The starting design was a 125-residue nanobody set against a PD(D/E)XK endonuclease domain-containing protein from the Microgenomates group. Every structure and every shift in binding described here came from computation, with nothing measured.

Target sequence: MYPTHFKGLLGELSFIVHLVEKGYVVLTPINSNSCYDIVAEKDGKFTRIQVKYLTSKNGRLRVELDRPKRKTKTYMDRDVDAMGVYDSKNKKFYLIPISSIHHKSEIWLRVSQPRNSQVKNINFAEEFEF

Starting nanobody: QVQLVESGGGLVQAGGSLRLSCAASGRTGRIYRTGWFRQAPGKEREFVAAIERYSGRTYYADSVKGRFTISRDNAKNTVYLQMNSLKPEDTAVYYCAADINILNPPDIPENYDYWGQGTQVTVSS

Backbone model:
Amino acid sequence: MYPTHFKGLLGELSFIVHLVEKGYVVLTPINSNSCYDIVAEKDGKFTRIQVKYLTSKNGRLRVELDRPKRKTKTYMDRDVDAMGVYDSKNKKFYLIPISSIHHKSEIWLRVSQPRNSQVKNINFAEEFEF
Amino acid sequence: QVQLVESGGGLVQAGGSLRLSCAASGRTGRIYRTGWFRQAPGKEREFVAAIERYSGRTYYADSVKGRFTISRDNAKNTVYLQMNSLKPEDTAVYYCAADINILNPPDIPENYDYWGQGTQVTVSS
């Protein structure tokens, strides 16, 4: 059984391998206080990604945004561009644009069919599968 | 998986206007960005405009800024290109394309996963 920060490292390394396999250049910050874990680059586009190692429960993934670690005078901060999720149970990768979360502190992704066939207000994980 | 159908092309005199539509069907929930590209005979496909599904952020080629406006109606899974002040140089087949990947820049056609069949726009002098 590995400790919690090993799971975080495993999530990051797994996402890096996945990105490299898809042909992206991957950058990591040297600074230990960075708000994002990795940066993916392709064709001059840089995308800041915070990675989460998660295990689905009851057919859902809870993706929580970290609290901001710093503040600016302007309140014009997007600390990351996307949340990268490694679902360790299903061995699947998701990439969730921060803009899709709006002003919420979390998003729930469904990895299984809804029990009652309801589809309104449901975020399906497959729509973010990477 | 995702099908795109363009409409609204045609023949118009210089200075005129056209509105193109791109209707998406299938697994449209995966679409991150919809773009318009155009290809004149003997030329490579070139970027025109793009719009992001979630943020609504838009991108335009310099040659069309101020004349073209891209917009979206997510409830209808449709993206529009309003083309004003048309010039003969705008004559081309216009293609709608969908990119499912946030990591790609908006203006490189090779990065778009799904393409429509194209609609002809002809601007007569």

Numbering is sequential along each chain, with no antibody scheme applied. CDR3 made most of the contacts: Ile102 and Leu103 lay against a largely hydrophobic patch around the target's Leu95, flanked by hydrogen bonds to target Tyr24, Lys45 and Asp43. CDR2 reached the target's Pro97, Ser99 and Ser100, while CDR1 touched Pro97 and the acidic stretch near the C-terminus. Each step made one swap in the parent, meaning the best design up to that point.

## Step 1: R30I

R30I in CDR1 ranked lower than the parent and was dropped. Arg30 had rested against the target's Glu127 and hydrogen-bonded to the backbone of Glu129. Isoleucine still touched Glu127 and made a backbone hydrogen bond with it, but the link to Glu129 disappeared. So did the binder's Arg27 salt bridge to target Glu126 and its Tyr54 contact with Pro97. A long, positive side chain probably suits this acidic stretch better than a branched hydrocarbon.

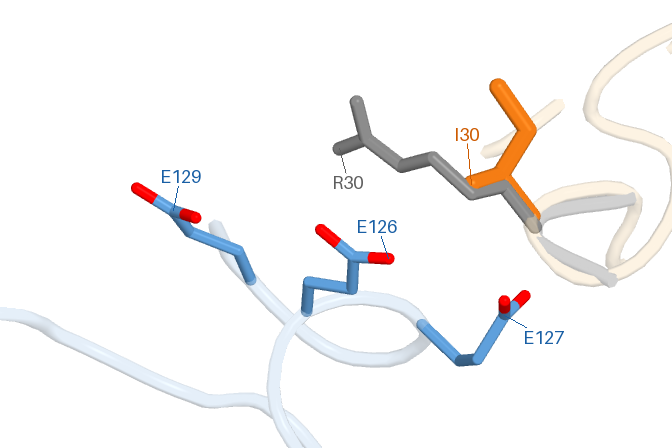
R30I beside target Glu126, Glu127 and Glu129, with the old side chain gray, the new one orange and the target's residues blue. Here and below, any dashes link polar atoms that lie close in one sampled model; a bond that most other predictions lack is treated as absent in the text.

## Step 2: N101G

Changing CDR3 with N101G was predicted to destabilize the complex severely. Asn101 had formed a hydrogen bond to the target's Tyr24, and the glycine variant could not be placed on the target with confidence. Glycine removes the amide and frees the backbone, and either effect might have unsettled the loop. The asparagine stayed.

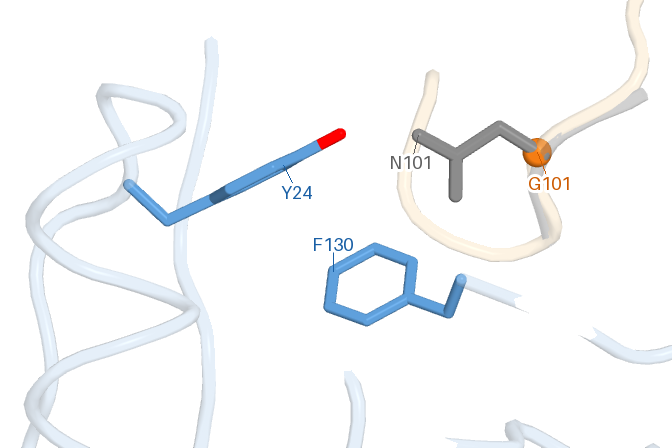
N101G with target Tyr24 and Phe130.

## Step 3: L103Y

L103Y scored far below the parent. Leu103, in CDR3, had nestled among the target's Tyr24, Ala40, Thr47, Leu95 and Phe130, and no reliable binding arrangement emerged with tyrosine there. The likely trouble was fitting a larger, rigid ring with a polar hydroxyl into a mostly nonpolar space that leucine already filled.

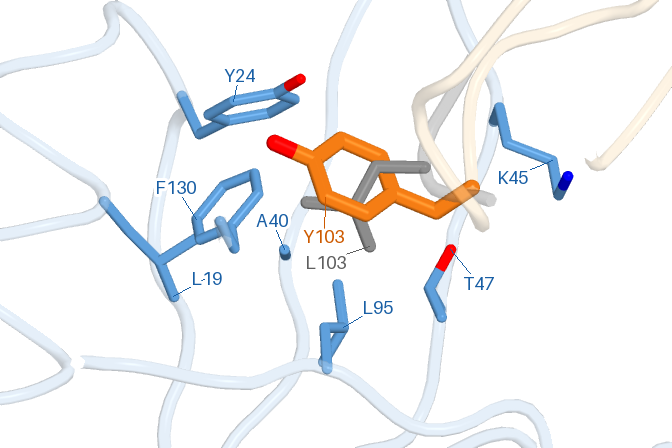
L103Y overlaid on the parent's pose, among target Leu19, Tyr24, Ala40, Thr47, Leu95 and Phe130.

## Step 4: N111D

N111D, late in CDR3, was predicted to be harmless but no improvement, so the parent stood. Asn111 had hydrogen-bonded to the target's Asp43. Aspartate instead formed a salt bridge with target Lys42, at the price of sitting near the like charge of Asp43. The binder's Asn104 also gained a hydrogen bond to Lys42, while its Leu103 lost touch with Ala40 and its Pro105 with Asp43. These gains and losses may simply have cancelled.

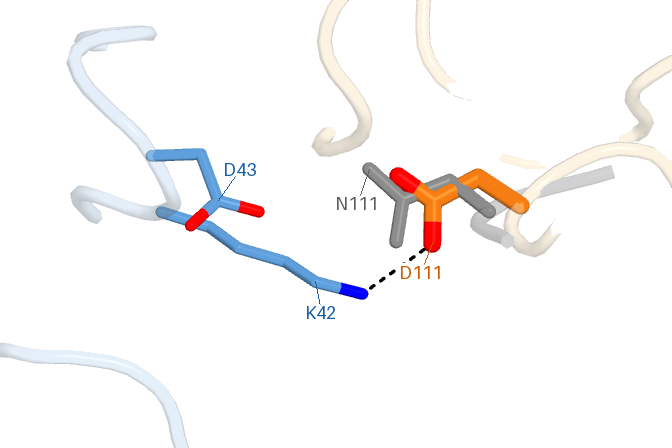
N111D next to target Lys42 and Asp43.

## Step 5: N111Q

At the same position, N111Q ranked below the parent and was discarded. Glutamine hydrogen-bonded to the target's Asp43 just as asparagine had, so the contacts do not explain the drop. Since aspartate was tolerated, one possibility is that this spot prefers a short side chain.

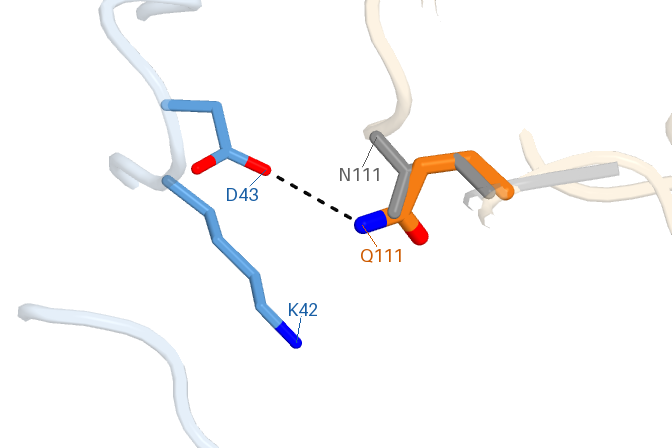
N111Q with target Lys42 and Asp43.

## Step 6: N104Q

N104Q was predicted to be very harmful. Asn104 in CDR3 had made a backbone hydrogen bond with the target's Lys45, which glutamine could in principle have kept, yet the variant's placement became uncertain. Asparagine often supports tight turns more readily than glutamine, so its value here may have lain in shaping the loop.

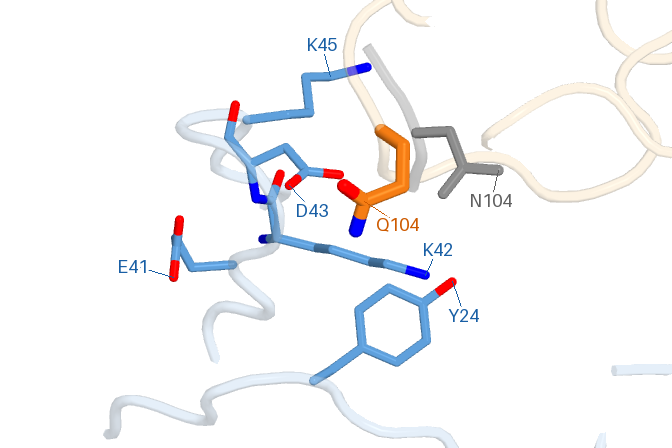
N104Q superimposed on the parent's pose, near target Tyr24, Lys42, Asp43 and Lys45.

## Step 7: I102H

With I102H in CDR3, the design scored below the parent, and isoleucine was retained. Ile102 had lain against the target's Leu95 and Pro97, with a backbone hydrogen bond to Lys45. Histidine preserved all of that and also reached target Ala82. Nearby, the binder's Asn104 picked up a hydrogen bond to Tyr24 and its Leu103 slipped away from Ala40. A polar ring may be a poor match for this hydrocarbon surface, even when it covers more of it.

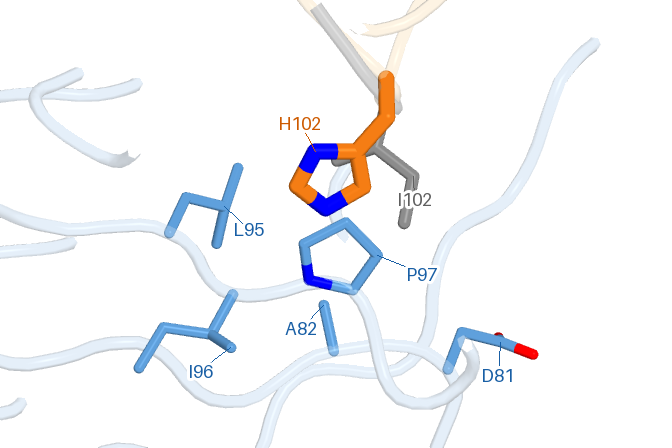
I102H against target Ala82, Leu95 and Pro97.

## Step 8: L103R

L103R ranked far lower than the parent. The leucine's fit among the target's Tyr24, Ala40, Thr47, Leu95 and Phe130 gave way to a complex with no dependable pose. Burying arginine's charge among those residues would be costly. Together with the tyrosine result, this suggested a site with little tolerance for added size or polarity.

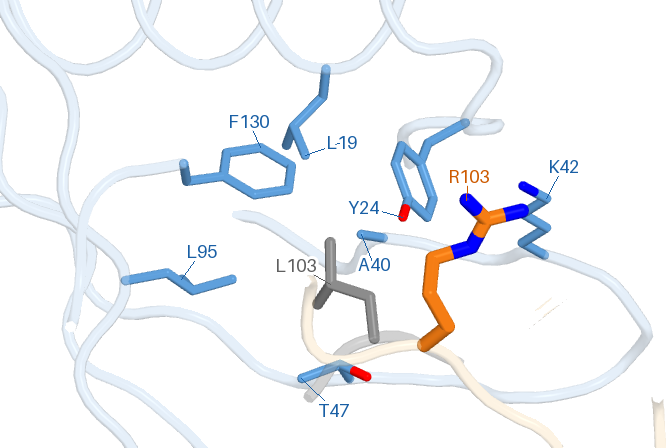
L103R laid onto the parent's pose, surrounded by target Leu19, Tyr24, Ala40, Thr47, Leu95 and Phe130.

## Step 9: S55D

S55D in CDR2 was predicted to stabilize the complex, and this variant became the parent. Ser55 had only grazed the target's Ser99, whereas aspartate settled against it. No new hydrogen bond or salt bridge appeared. A slightly longer, still polar side chain plausibly closed a small gap beside this helical part of the target.

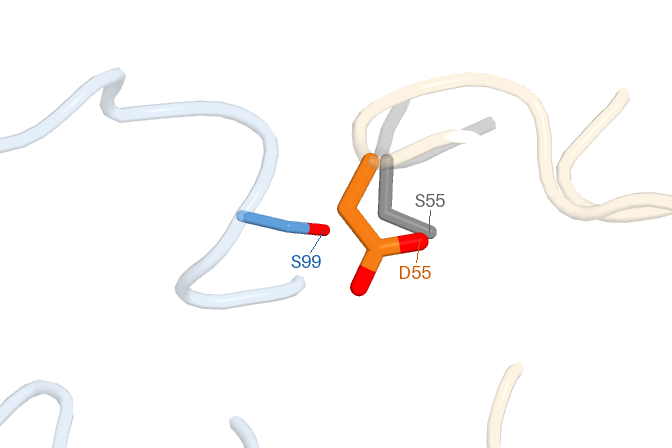
S55D beside target Ser99.

## Step 10: N101A

N101A scored well below the new parent, a large setback. The hydrogen bond from Asn101 to the target's Tyr24 was gone, alanine found no lasting contact, and the binder's Leu103 lost its contact with target Ala40. Alanine does not loosen a backbone as glycine does, so the two results together pointed to the missing amide as the likely cause.

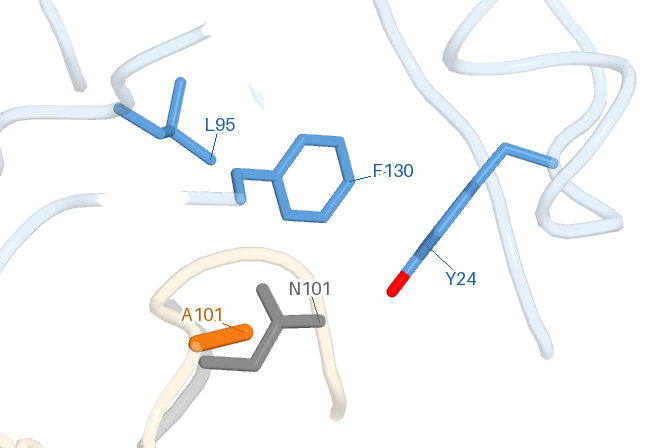
N101A with target Tyr24, Leu95 and Phe130.

## Step 11: I108Y

I108Y ranked about level with the parent and was not carried forward. Isoleucine and tyrosine both leaned against the target's Asp43 from this CDR3 position, and the hydroxyl found no hydrogen-bond partner on the target. The position seemed to have room for a ring but little use for one.

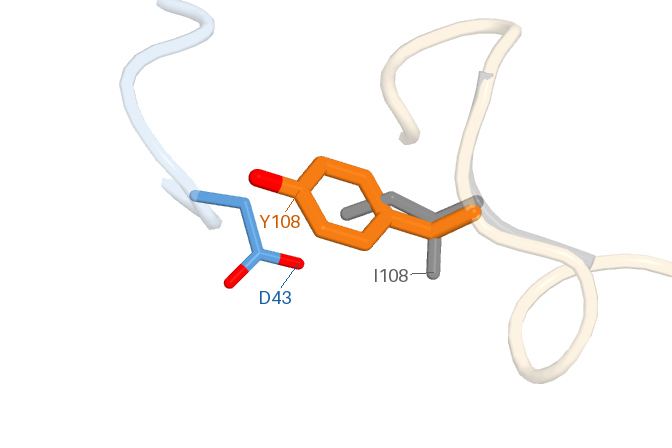
I108Y next to target Asp43.

## Step 12: D55F

D55F was predicted to destabilize the complex strongly, so Asp55 remained. Aspartate had touched only the target's Ser99, while phenylalanine also reached Met76 and His102. The wider footprint does not account for the result. Perhaps the ring crowded this edge of the interface, or the carboxylate had been contributing something that direct contacts did not reveal.

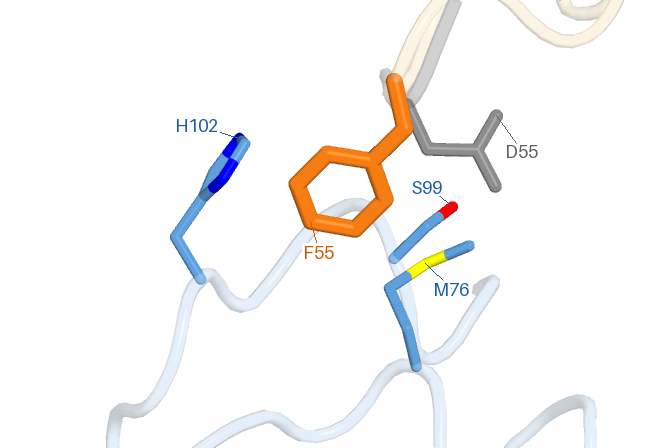
D55F among target Met76, Ser99 and His102.

## Step 13: I102M

I102M scored above the parent and replaced it, joining S55D. Methionine kept the backbone hydrogen bond to the target's Lys45 and the contacts with Leu95 and Pro97, and extended to Ala82. A hydrogen bond that the parent's Asn111 had made to target Lys42 was lost. Histidine had reached the same residues with the opposite outcome, so the gain probably came from covering them with a flexible, nonpolar chain.

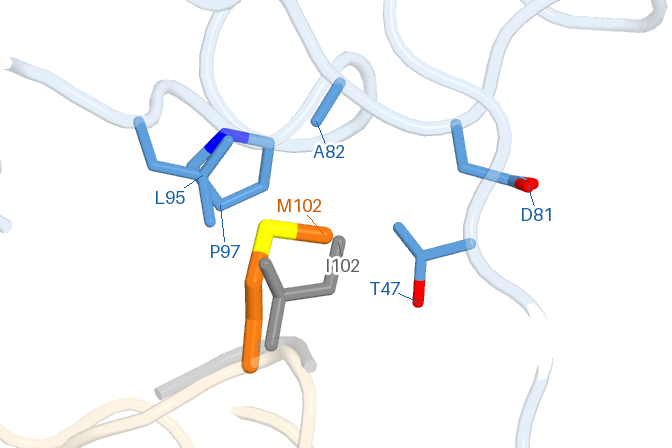
I102M against target Thr47, Ala82, Leu95 and Pro97.

## Step 14: Y54W

In CDR2, Y54W scored about the same as the parent, which kept its tyrosine. Tyr54 had covered the target's Pro97, Ser99 and Ser100, and tryptophan added Phe128 to these. Either aromatic ring apparently served this surface, and the extra reach brought no predicted benefit.

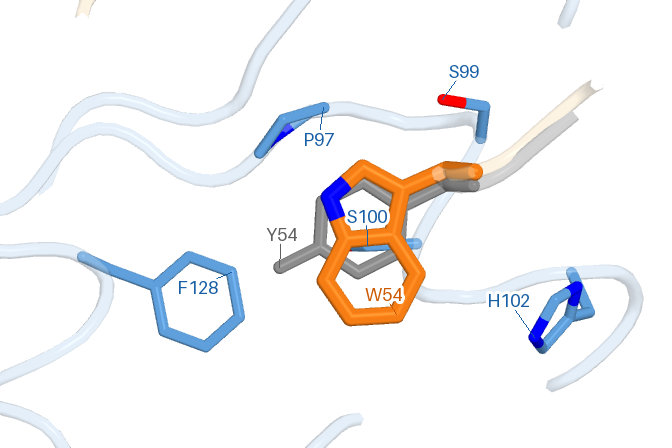
Y54W over target Pro97, Ser99, Ser100 and Phe128.

## Step 15: P105L

P105L was predicted to be helpful and was carried forward with S55D and I102M. Leucine lay against the target's Asp43 and Lys45, the same partners proline had, while the binder's Asn111 lost its hydrogen bond to Asp43. The contacts offer no clear reason for the gain. Leucine may have covered the hydrocarbon part of the lysine better, or removing proline's ring may have let CDR3 relax.

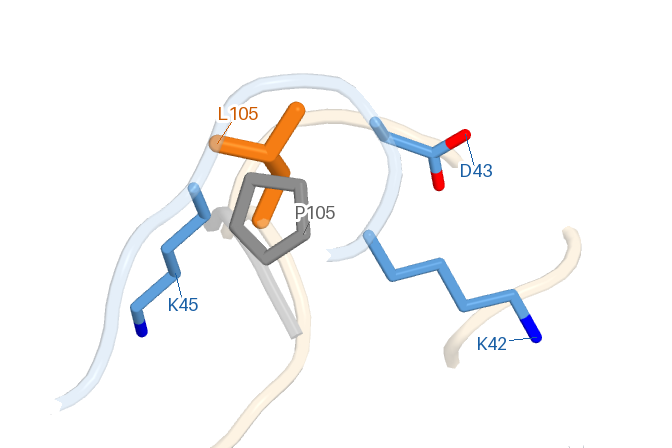
P105L near target Lys42, Asp43 and Lys45.

## Step 16: R27G

R27G in CDR1 left the ranking essentially unchanged, and the parent was kept. Arg27 had formed a salt bridge with the target's Glu126, and glycine made no persistent contact in its place. Exposed charge pairs often contribute little because water competes for both partners. This also suggested that losing the same bridge was not the main problem with R30I.

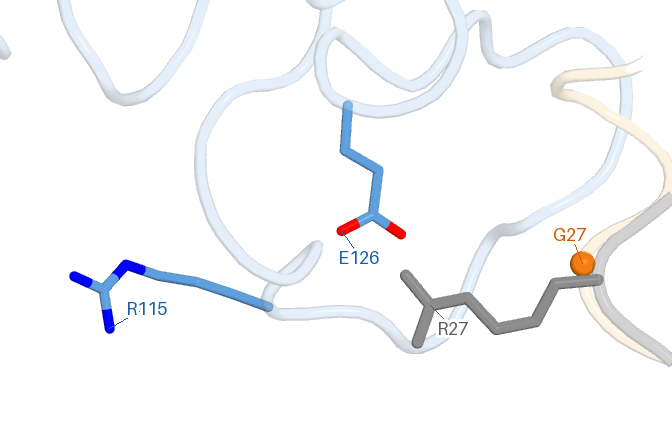
R27G with target Arg115 and Glu126.

## Step 17: Y32D

Y32D ranked far below the parent and was rejected. Tyr32 in CDR1 had rested on the target's Pro97, and with aspartate the nanobody no longer took up a convincing position. Aromatic rings pair well with proline, and a short, charged side chain probably could not replace that cover.

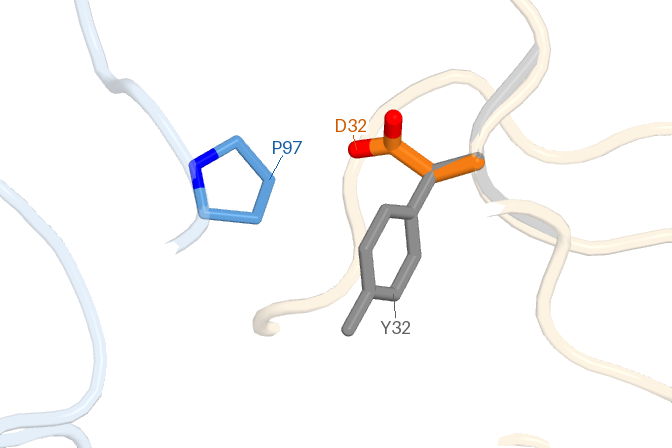
Y32D overlaid on the parent's pose, beside target Pro97.

## The resulting design

The best design was S55D+I102M+P105L. It ranked far higher than the start, and its interface was predicted with confidence.

Final nanobody: QVQLVESGGGLVQAGGSLRLSCAASGRTGRIYRTGWFRQAPGKEREFVAAIERYDGRTYYADSVKGRFTISRDNAKNTVYLQMNSLKPEDTAVYYCAADINMLNLPDIPENYDYWGQGTQVTVSS

In that model Tyr54 also touched the target's Phe128, so tryptophan was not needed to reach it. Leu103 no longer touched target Ala40, and the binder's Ile108 and Asn111 had dropped out of the interface.

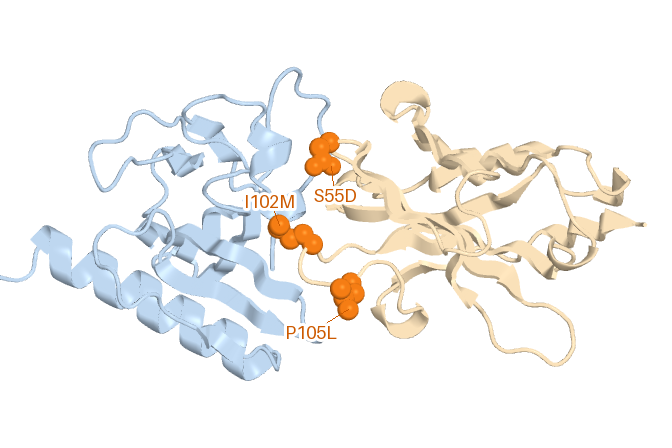
The whole final complex, with the target pale blue, the binder pale orange and the side chains that differ from the start as orange spheres.

## What this target wants

The predictions favored a nonpolar CDR3 center held between asparagines. That meant leucine at binder position 103 among the target's Tyr24, Thr47, Leu95 and Phe130, and flexible methionine at 102 across Ala82, Leu95 and Pro97. Asn101 supplied a hydrogen bond to target Tyr24, Asn104 did not tolerate even glutamine, and leucine was preferred to proline at 105.

Outside CDR3, they favored tyrosine at binder position 32 against target Pro97, an aromatic ring at 54, a small polar residue such as aspartate at 55, and arginine at 30 beside the acidic stretch. Positions 27 and 108 were indifferent to the swaps tried, and 111 accepted aspartate but not glutamine.

The changes to avoid, by these predictions, were added bulk or charge at 103, a polar ring at 102, removal of the amide at 101, aspartate at 32 and a large hydrophobic ring at 55. Touching more of the target was not enough unless the side chain also suited the surface.